Antibody variants against an Acidithiobacillus transcriptional regulator

The target is a transcriptional regulator from Acidithiobacillus: MNEAILKTLSMFGSQDAMAKAIGVSQFAVSKWVRGVGAISAESAVLIEHATGGVITREDLRPDIFRKDQPASHIATPVHSAIPDSSICPRGHSE

The starting antibody Fv has a heavy chain (HC) and a light chain (LC), each numbered sequentially: VH: QVQLVQSGAEVKKPGASVKVSCKASGYTFTSYVMHWVRQAPGQGLEWMGYINPADGSTKYNEKFKGKATMTSDTSASTAYMELSSLRSDDTAVYYCARLGRAPGALEVYWGQGTTVTVSS VL: DIVMTQSPSTLSASVGDRVTITCKASQSVLKLLAWYQQKPGKAPKLLISDASTLQSGVPSRFSGSGSGTEFTLTISSLQPDDFATYFCQQLYSRPYTFGQGTKLEIK

Folding the sequences together gives this model.
Amino acid sequence: MNEAILKTLSMFGSQDAMAKAIGVSQFAVSKWVRGVGAISAESAVLIEHATGGVITREDLRPDIFRKDQPASHIATPVHSAIPDSSICPRGHSE
Amino acid sequence: QVQLVQSGAEVKKPGASVKVSCKASGYTFTSYVMHWVRQAPGQGLEWMGYINPADGSTKYNEKFKGKATMTSDTSASTAYMELSSLRSDDTAVYYCARLGRAPGALEVYWGQGTTVTVSS
Amino acid sequence: DIVMTQSPSTLSASVGDRVTITCKASQSVLKLLAWYQQKPGKAPKLLISDASTLQSGVPSRFSGSGSGTEFTLTISSLQPDDFATYFCQQLYSRPYTFGQGTKLEIK
Repeated sequence: MNEAILKTLSMFGSQDAMAKAIGVSQFAVSKWVRGVGAISAESAVLIEHATGGVITREDLRPDIFRKDQPASHIATPVHSAIPDSSICPRGHSE
Repeated sequence: QVQLVQSGAEVKKPGASVKVSCKASGYTFTSYVMHWVRQAPGQGLEWMGYINPADGSTKYNEKFKGKATMTSDTSASTAYMELSSLRSDDTAVYYCARLGRAPGALEVYWGQGTTVTVSS
Repeated sequence: DIVMTQSPSTLSASVGDRVTITCKASQSVLKLLAWYQQKPGKAPKLLISDASTLQSGVPSRFSGSGSGTEFTLTISSLQPDDFATYFCQQLYSRPYTFGQGTKLEIK
């Protein structure tokens, strides 16, 4: 589940308002809220712009936009890596 | 009404520091980041960075890392930018700006600007 | 950093003229481009957001167009109040760079 998407949704109050502010379809927003499919790098930029920087592209796609931490301190919470949100086998398992 | 009121003009000597303030009113201070933009005399606008008052996080233009430090005080609804080790080429007008959207449209509110003059 | 190049740097025109100012980005910024007007001693004023969205209270003689790397600001019939400096700003990628400005002067 993408916490940054849920925070963005709360900022705009509805999926329709969020979609209008970002400049995407409500269907795309619905997919992100349900955790279906990856948020593209372009969409992460649009969300950052729409929130004025309150939600950043690094918040939405850390795998694309954040510099890696030193490799010796990779703190994965489980011993399985999910390095790419486009490949998210556990995003909806809960 | 959204309003950004900045601190007054400053005259400093090389090597000194200055802290510019930007007091916000008319909106929830922690709901929007505060941008800083500078304009040297007779020159264009330069984006310096922003601070998110909700968590204190910052994004700097690399050009100003080590020169500028952005902070905020949520209890005073005030953003700050400190410039260290001032040189004459730091002479500029410094603006705070709140960028953000209502659903549909970008809104930008600017402070009145703070002139910082660095001279011997 | 995305370089924003405005042209011309200075433009001389008469009241009533149609004026076009261009802004070119060194890479695509989608439609995430703003146009500002600035008069001496004043903060910039937002005219156009998202390349073409006219801000409330801005006269309809101002319009913007473009996407990707090339953008224009057009004033359809220049008025005395329009003599100012104009800046574009990309809001696609930090640092959010401005063009160098276009000074619009009375001919």

All structures and binding outcomes here are computational predictions, and none comes from an assay.

Q: Should I expect HC Ser31 to Tyr with LC Arg94 to Gln to leave binding intact, or change it?

A: Change it, for the worse, in the prediction. The starting design remains the baseline, meaning the best design so far. The variant cannot be placed reliably, but neutral glutamine cannot keep LC Arg94's salt bridges to target Glu48 and Glu58. The added bulk at HC 31, near target Val54, may also matter.

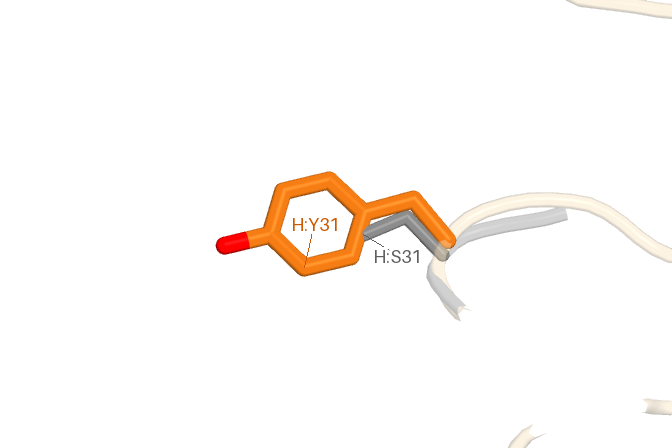
HC Ser31 to Tyr on the baseline pose, old side chain gray and new orange, with no target residue (blue elsewhere) near enough to draw. Dashes in these pictures mark polar contacts in a single prediction; the text goes by what most predictions agree on, which may be fewer bonds.

Q: Up, down, or flat: how does HC Lys59 to Asn with LC Leu32 to Ser affect predicted binding?

A: Down. LC Leu32 rests against target Leu46 and His49, while HC Lys59 grazes target Thr56 and Glu58. No dependable structure emerges, so lost hydrophobic contact and lost charge attraction are only possible explanations.

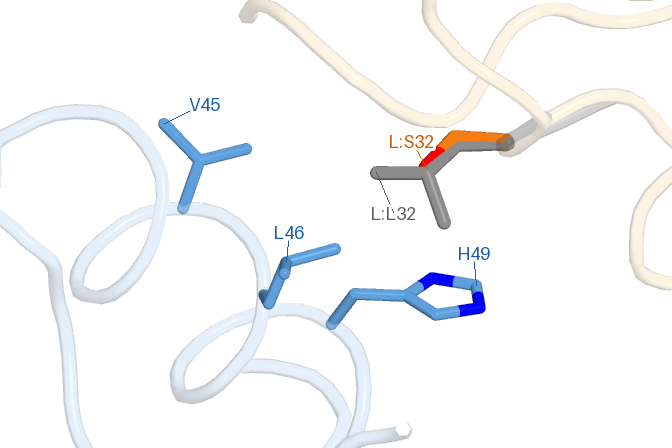
LC Leu32 to Ser on the baseline pose, beside target Val45, Leu46 and His49.

Q: Could HC Ser31 to Asn with LC Tyr92 to Val weaken the interaction?

A: Unlikely; it is predicted to strengthen it greatly, and both substitutions enter the baseline. LC Val92 gives up tyrosine's contact with target Val45 but keeps the backbone hydrogen bond to target Arg57. HC Asn31 lightly touches target Met11. The antibody shifts, losing hydrogen bonds to target His49 while pairing backbones: HC Val33 with target Gly52, and HC Gly104 with target Lys20. That new seating may explain the gain, though neither substitution can be credited alone.

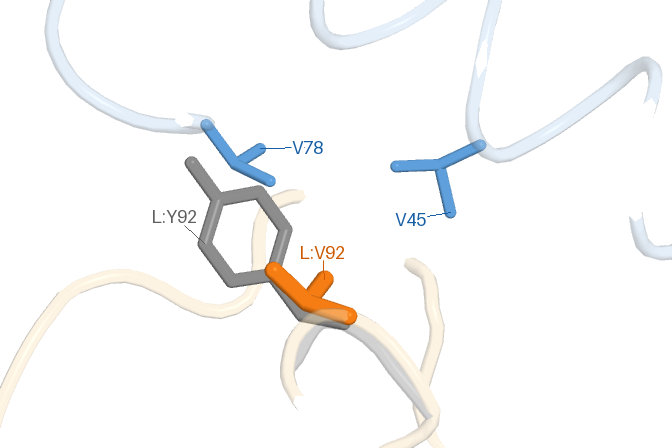
LC Tyr92 to Val on the variant's pose, with target Val45 and Val78.

Q: Does HC Arg101 to Asn with LC Ser28 to Leu compromise binding relative to the baseline?

A: Yes, predicted binding suffers. HC Arg101 hydrogen-bonds to the backbone of target Ala21 and lies against His49 and Ala50, whereas the shorter asparagine engages only Ala50. LC Leu28 finds a new contact with target His79, but the pose moves and HC Val33 loses its backbone bond. Arginine's reach may matter here.

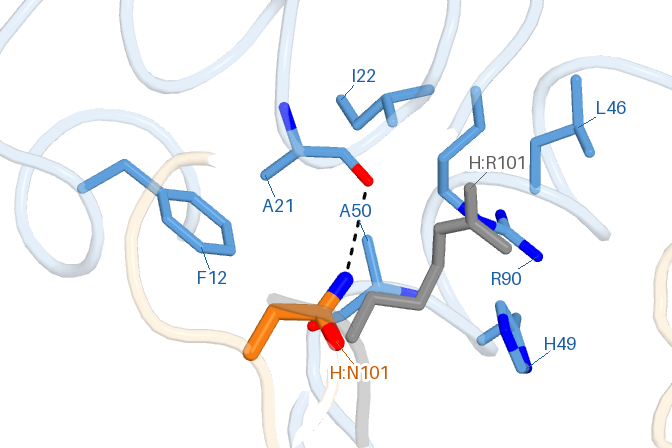
HC Arg101 to Asn, with target Ala21, Ile22, His49 and Ala50.

Q: Is complex formation favoured or disfavoured by HC Val33 to Ala with HC Pro103 to Asp?

A: Strongly favoured, by prediction, and both are carried forward. HC Ala33 sits against target Gly52 and Gly53, its backbone bond moving from Gly52 to Thr51. HC His35 gains a hydrogen bond to target Gly52, and HC Tyr50 meets target Gly53. Glycines have no side chain, so a smaller partner plausibly lets this loop settle closer. HC 103 only brushes target Lys20 and Ala21 before and after, though a contribution cannot be excluded.

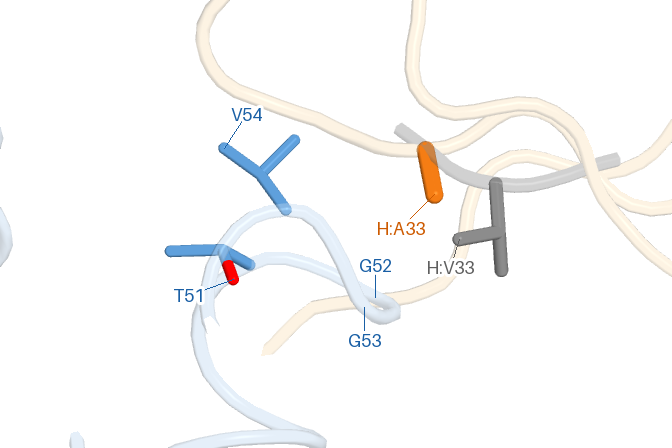
HC Val33 to Ala, with target Thr51, Gly52, Gly53 and Val54.

Q: Should I expect HC Ala102 to Asp with HC Gly104 to Thr to leave binding intact, or change it?

A: Expect a large change for the worse. HC Gly104 pairs its backbone with target Lys20 and Ala21, which HC Ala102 skims. Branched threonine may resist a loop shape that glycine allows, and aspartate adds a negative charge beside HC Asp103. Without a reliable pose, both ideas remain conjecture.

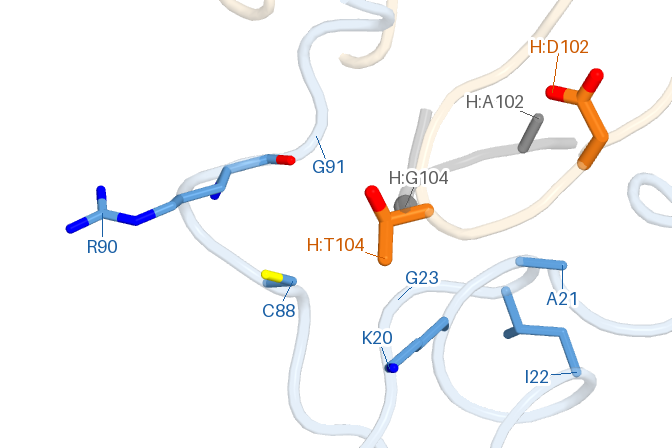
HC Ala102 to Asp and Gly104 to Thr on the baseline pose, near target Lys20 through Gly23.

Q: Up, down, or flat: how does HC Gly100 to Leu with LC Tyr96 to Asp affect predicted binding?

A: Far down. LC Tyr96 hydrogen-bonds to target Glu48 and Arg57. Aspartate, shorter and charged like Glu48, makes no lasting contact. HC Leu100 touches the target as lightly as glycine does, while HC His35 loses its bond to target Gly52. Either substitution could be responsible.

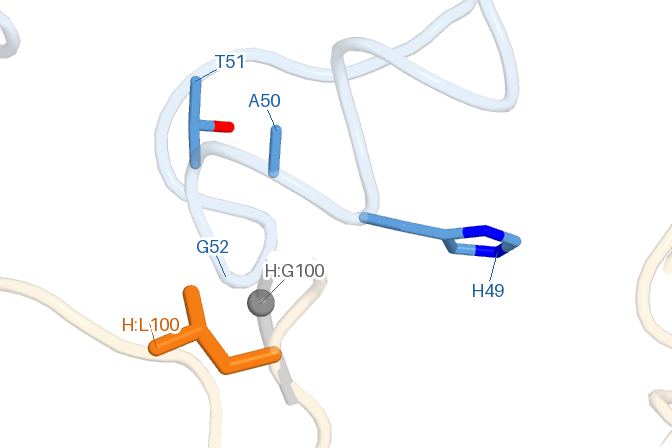
HC Gly100 to Leu, with target His49 through Gly52.

Q: Could HC Ala33 to Asp with HC Leu99 to Thr weaken the interaction?

A: Yes, it is predicted to weaken it severely. In the baseline, HC Ala33 and Leu99 pair with the backbones of target Thr51 and Gly52, respectively. The variant has no trustworthy pose, but burying a charge against this glycine loop would probably be costly.

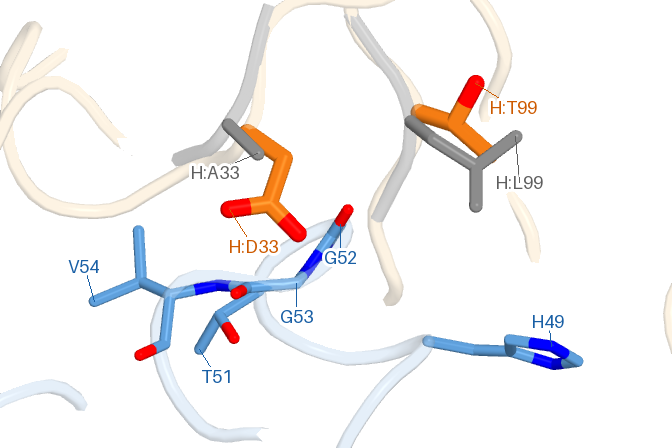
HC Ala33 to Asp and Leu99 to Thr on the baseline pose, facing target Thr51 through Val54.

Q: Does HC Asn31 to Ser with LC Ser93 to Gly compromise binding relative to the baseline?

A: No, predicted binding roughly matches the baseline, which stays. Serine loosens HC 31's contact with target Met11, and LC 93 grazes target Arg57 either way. HC Asn31 therefore looks dispensable in this setting.

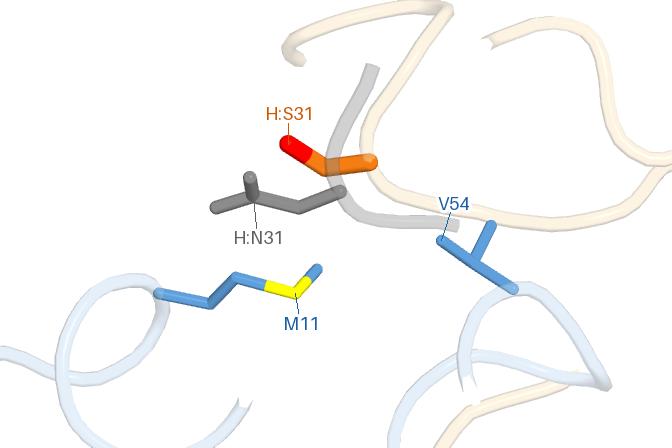
HC Asn31 to Ser, with target Met11 and Val54.

Q: Is complex formation favoured or disfavoured by HC Arg101 to Met with LC Val92 to Tyr?

A: Strongly disfavoured in the model. HC Arg101 now hydrogen-bonds to the backbone of target Ile22 and lies across Ile22, Leu46, His49 and Ala50. Methionine contacts Ala21 and Ala50 but cannot donate that bond. LC Tyr92 regains target Val45, the antibody moves, and HC Ala33 loses its bond to target Thr51. This trial cannot apportion the damage.

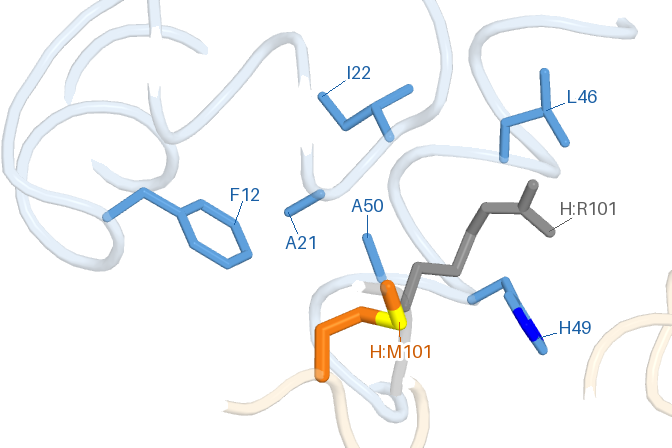
HC Arg101 to Met, with target Ala21, Ile22, Leu46, His49 and Ala50.

Q: Should I expect LC Leu32 to Asn with LC Ser56 to Asp to leave binding intact, or change it?

A: Expect it to stay about intact, with the baseline unchanged. LC Leu32 leans on target Val45, which asparagine only skims, and LC 56 has no stable contact in either form. In this pose, the leucine seems to contribute little.

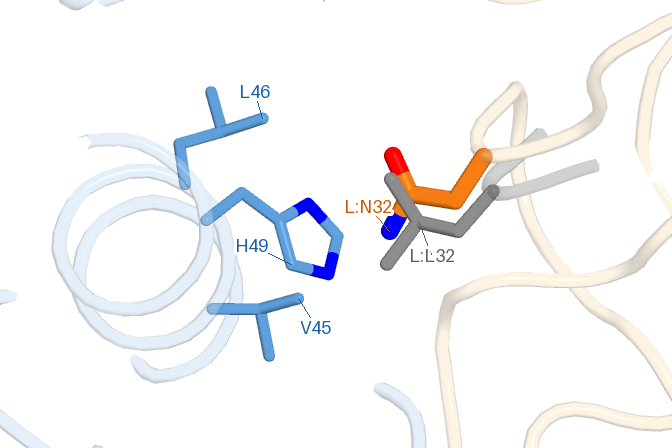
LC Leu32 to Asn, with target Val45, Leu46 and His49.

Q: Up, down, or flat: how does LC Gln27 to Ser with LC Leu30 to Ile affect predicted binding?

A: Essentially flat, so neither is kept. LC 27 stays off the target, and LC 30 trades a faint touch on target Val78 for one on Glu42. Both look peripheral, although the pose shifts and HC Arg101 no longer rests against target Ile22.

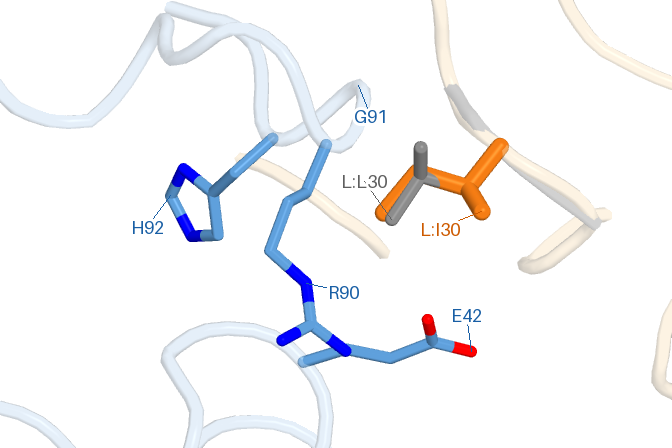
LC Leu30 to Ile on the variant's pose, with target Glu42, Arg90, Gly91 and His92.

Q: Could HC Ala33 to Thr with LC Ser93 to Trp weaken the interaction?

A: Yes, the predicted loss is large, and no reliable pose results. Threonine restores a branched, valine-like shape against target Gly52 and Gly53, where room seems scarce. Bulky tryptophan could also crowd target Arg57, which LC Ser93 just reaches.

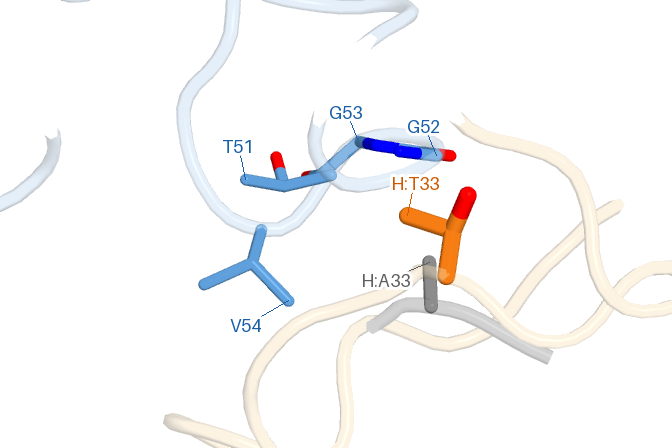
HC Ala33 to Thr on the baseline pose, facing target Thr51 through Val54.

Q: Does HC Arg101 to Lys with HC Ala102 to Val compromise binding relative to the baseline?

A: Yes, predicted binding falls sharply. Lysine keeps the charge but bonds to the backbone of target Ala21 instead of Ile22, and no longer lies against Leu46 or His49. HC Val102 loses alanine's light contacts, and HC Ala33's bond to target Thr51 disappears as the pose shifts. Positive charge alone may not replace arginine's broad, flat tip.

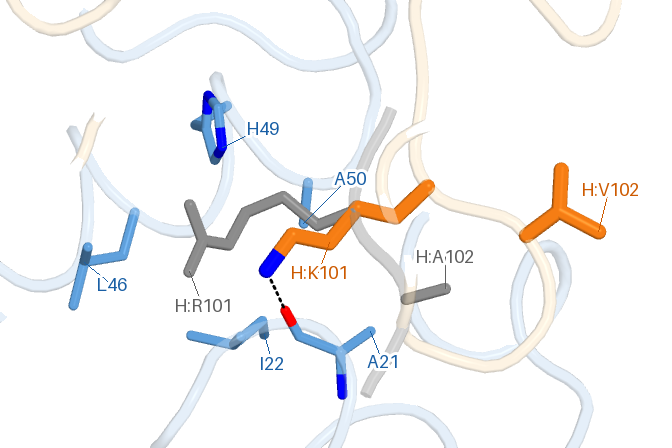
HC Arg101 to Lys and Ala102 to Val, with target Ala21, Ile22, Leu46, His49 and Ala50.

Q: Is complex formation favoured or disfavoured by HC Thr30 to Met with HC Asn52 to Ile?

A: Heavily disfavoured, as computed. HC Asn52 sits against target Val54 and hydrogen-bonds to its backbone, while HC Thr30 hardly reaches it. Isoleucine's side chain cannot make that bond, a plausible cause, though there is no dependable structure to check.

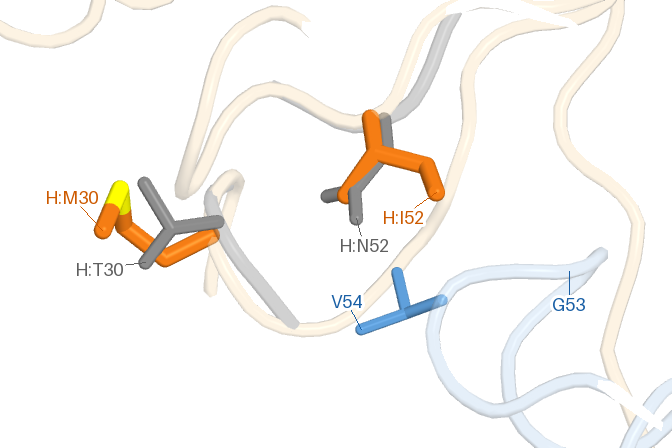
HC Thr30 to Met and Asn52 to Ile on the baseline pose, with target Gly53 and Val54.

Q: Should I expect HC Ala102 to Val with LC Val92 to Gly to leave binding intact, or change it?

A: Leave it roughly intact, the prediction says, and the baseline stands. LC Gly92 keeps the backbone bond to target Arg57, which needs no side chain. HC Val102 remains marginal, though neighbouring HC Arg101 and Gly104 lose some contacts as the pose moves. Valine's tolerance here suggests that lysine was the main problem in their shared trial.

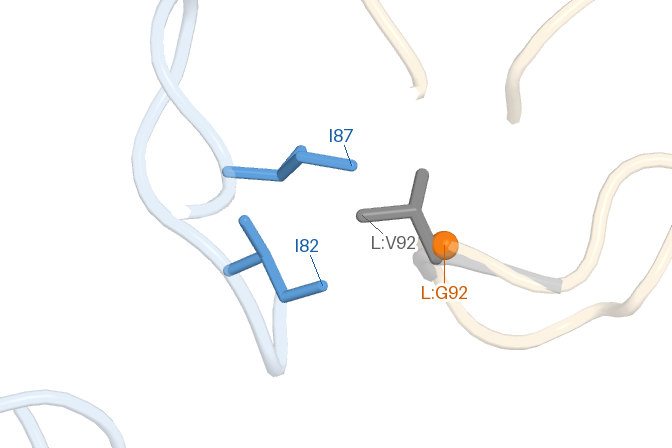
LC Val92 to Gly on the variant's pose, with target Ile82 and Ile87.

The best design overall comes from the fifth trial and is predicted to bind far better than the start. It carries HC Ser31 to Asn, HC Val33 to Ala, HC Pro103 to Asp and LC Tyr92 to Val.

Its sequence is: VH: QVQLVQSGAEVKKPGASVKVSCKASGYTFTNYAMHWVRQAPGQGLEWMGYINPADGSTKYNEKFKGKATMTSDTSASTAYMELSSLRSDDTAVYYCARLGRADGALEVYWGQGTTVTVSS VL: DIVMTQSPSTLSASVGDRVTITCKASQSVLKLLAWYQQKPGKAPKLLISDASTLQSGVPSRFSGSGSGTEFTLTISSLQPDDFATYFCQQLVSRPYTFGQGTKLEIK

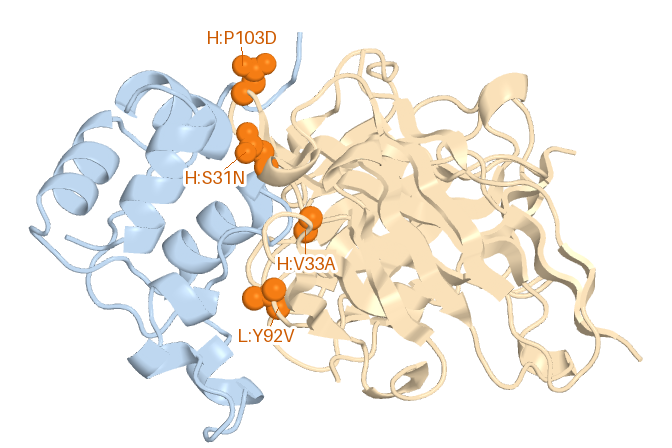
The final complex, target pale blue and antibody pale orange, with substituted side chains as orange spheres.

The predictions favour a binder that fits closely against the target's exposed backbone. Along target Thr51 to Val54, that means a small alanine at HC 33, hydrogen-bonding side chains at HC His35 and Asn52, and backbone pairing from HC Leu99. They also favour arginine at HC 101, spanning target Ile22 and the helix around His49, and glycine at HC 104 beside target Lys20 and Ala21. Positively charged LC Arg94 meets target Glu48 and Glu58, while the long, hydroxyl-tipped LC Tyr96 reaches Glu48 and Arg57. LC 92 works through its backbone, so valine or glycine serves.

Because substitutions come in pairs, these preferences are inferences. The predictions argue against branching or charge at HC 33, replacing HC Arg101 even with lysine, adding bulk at HC 100 or 104, and removing the polar contacts of HC Asn52, LC Arg94 or LC Tyr96.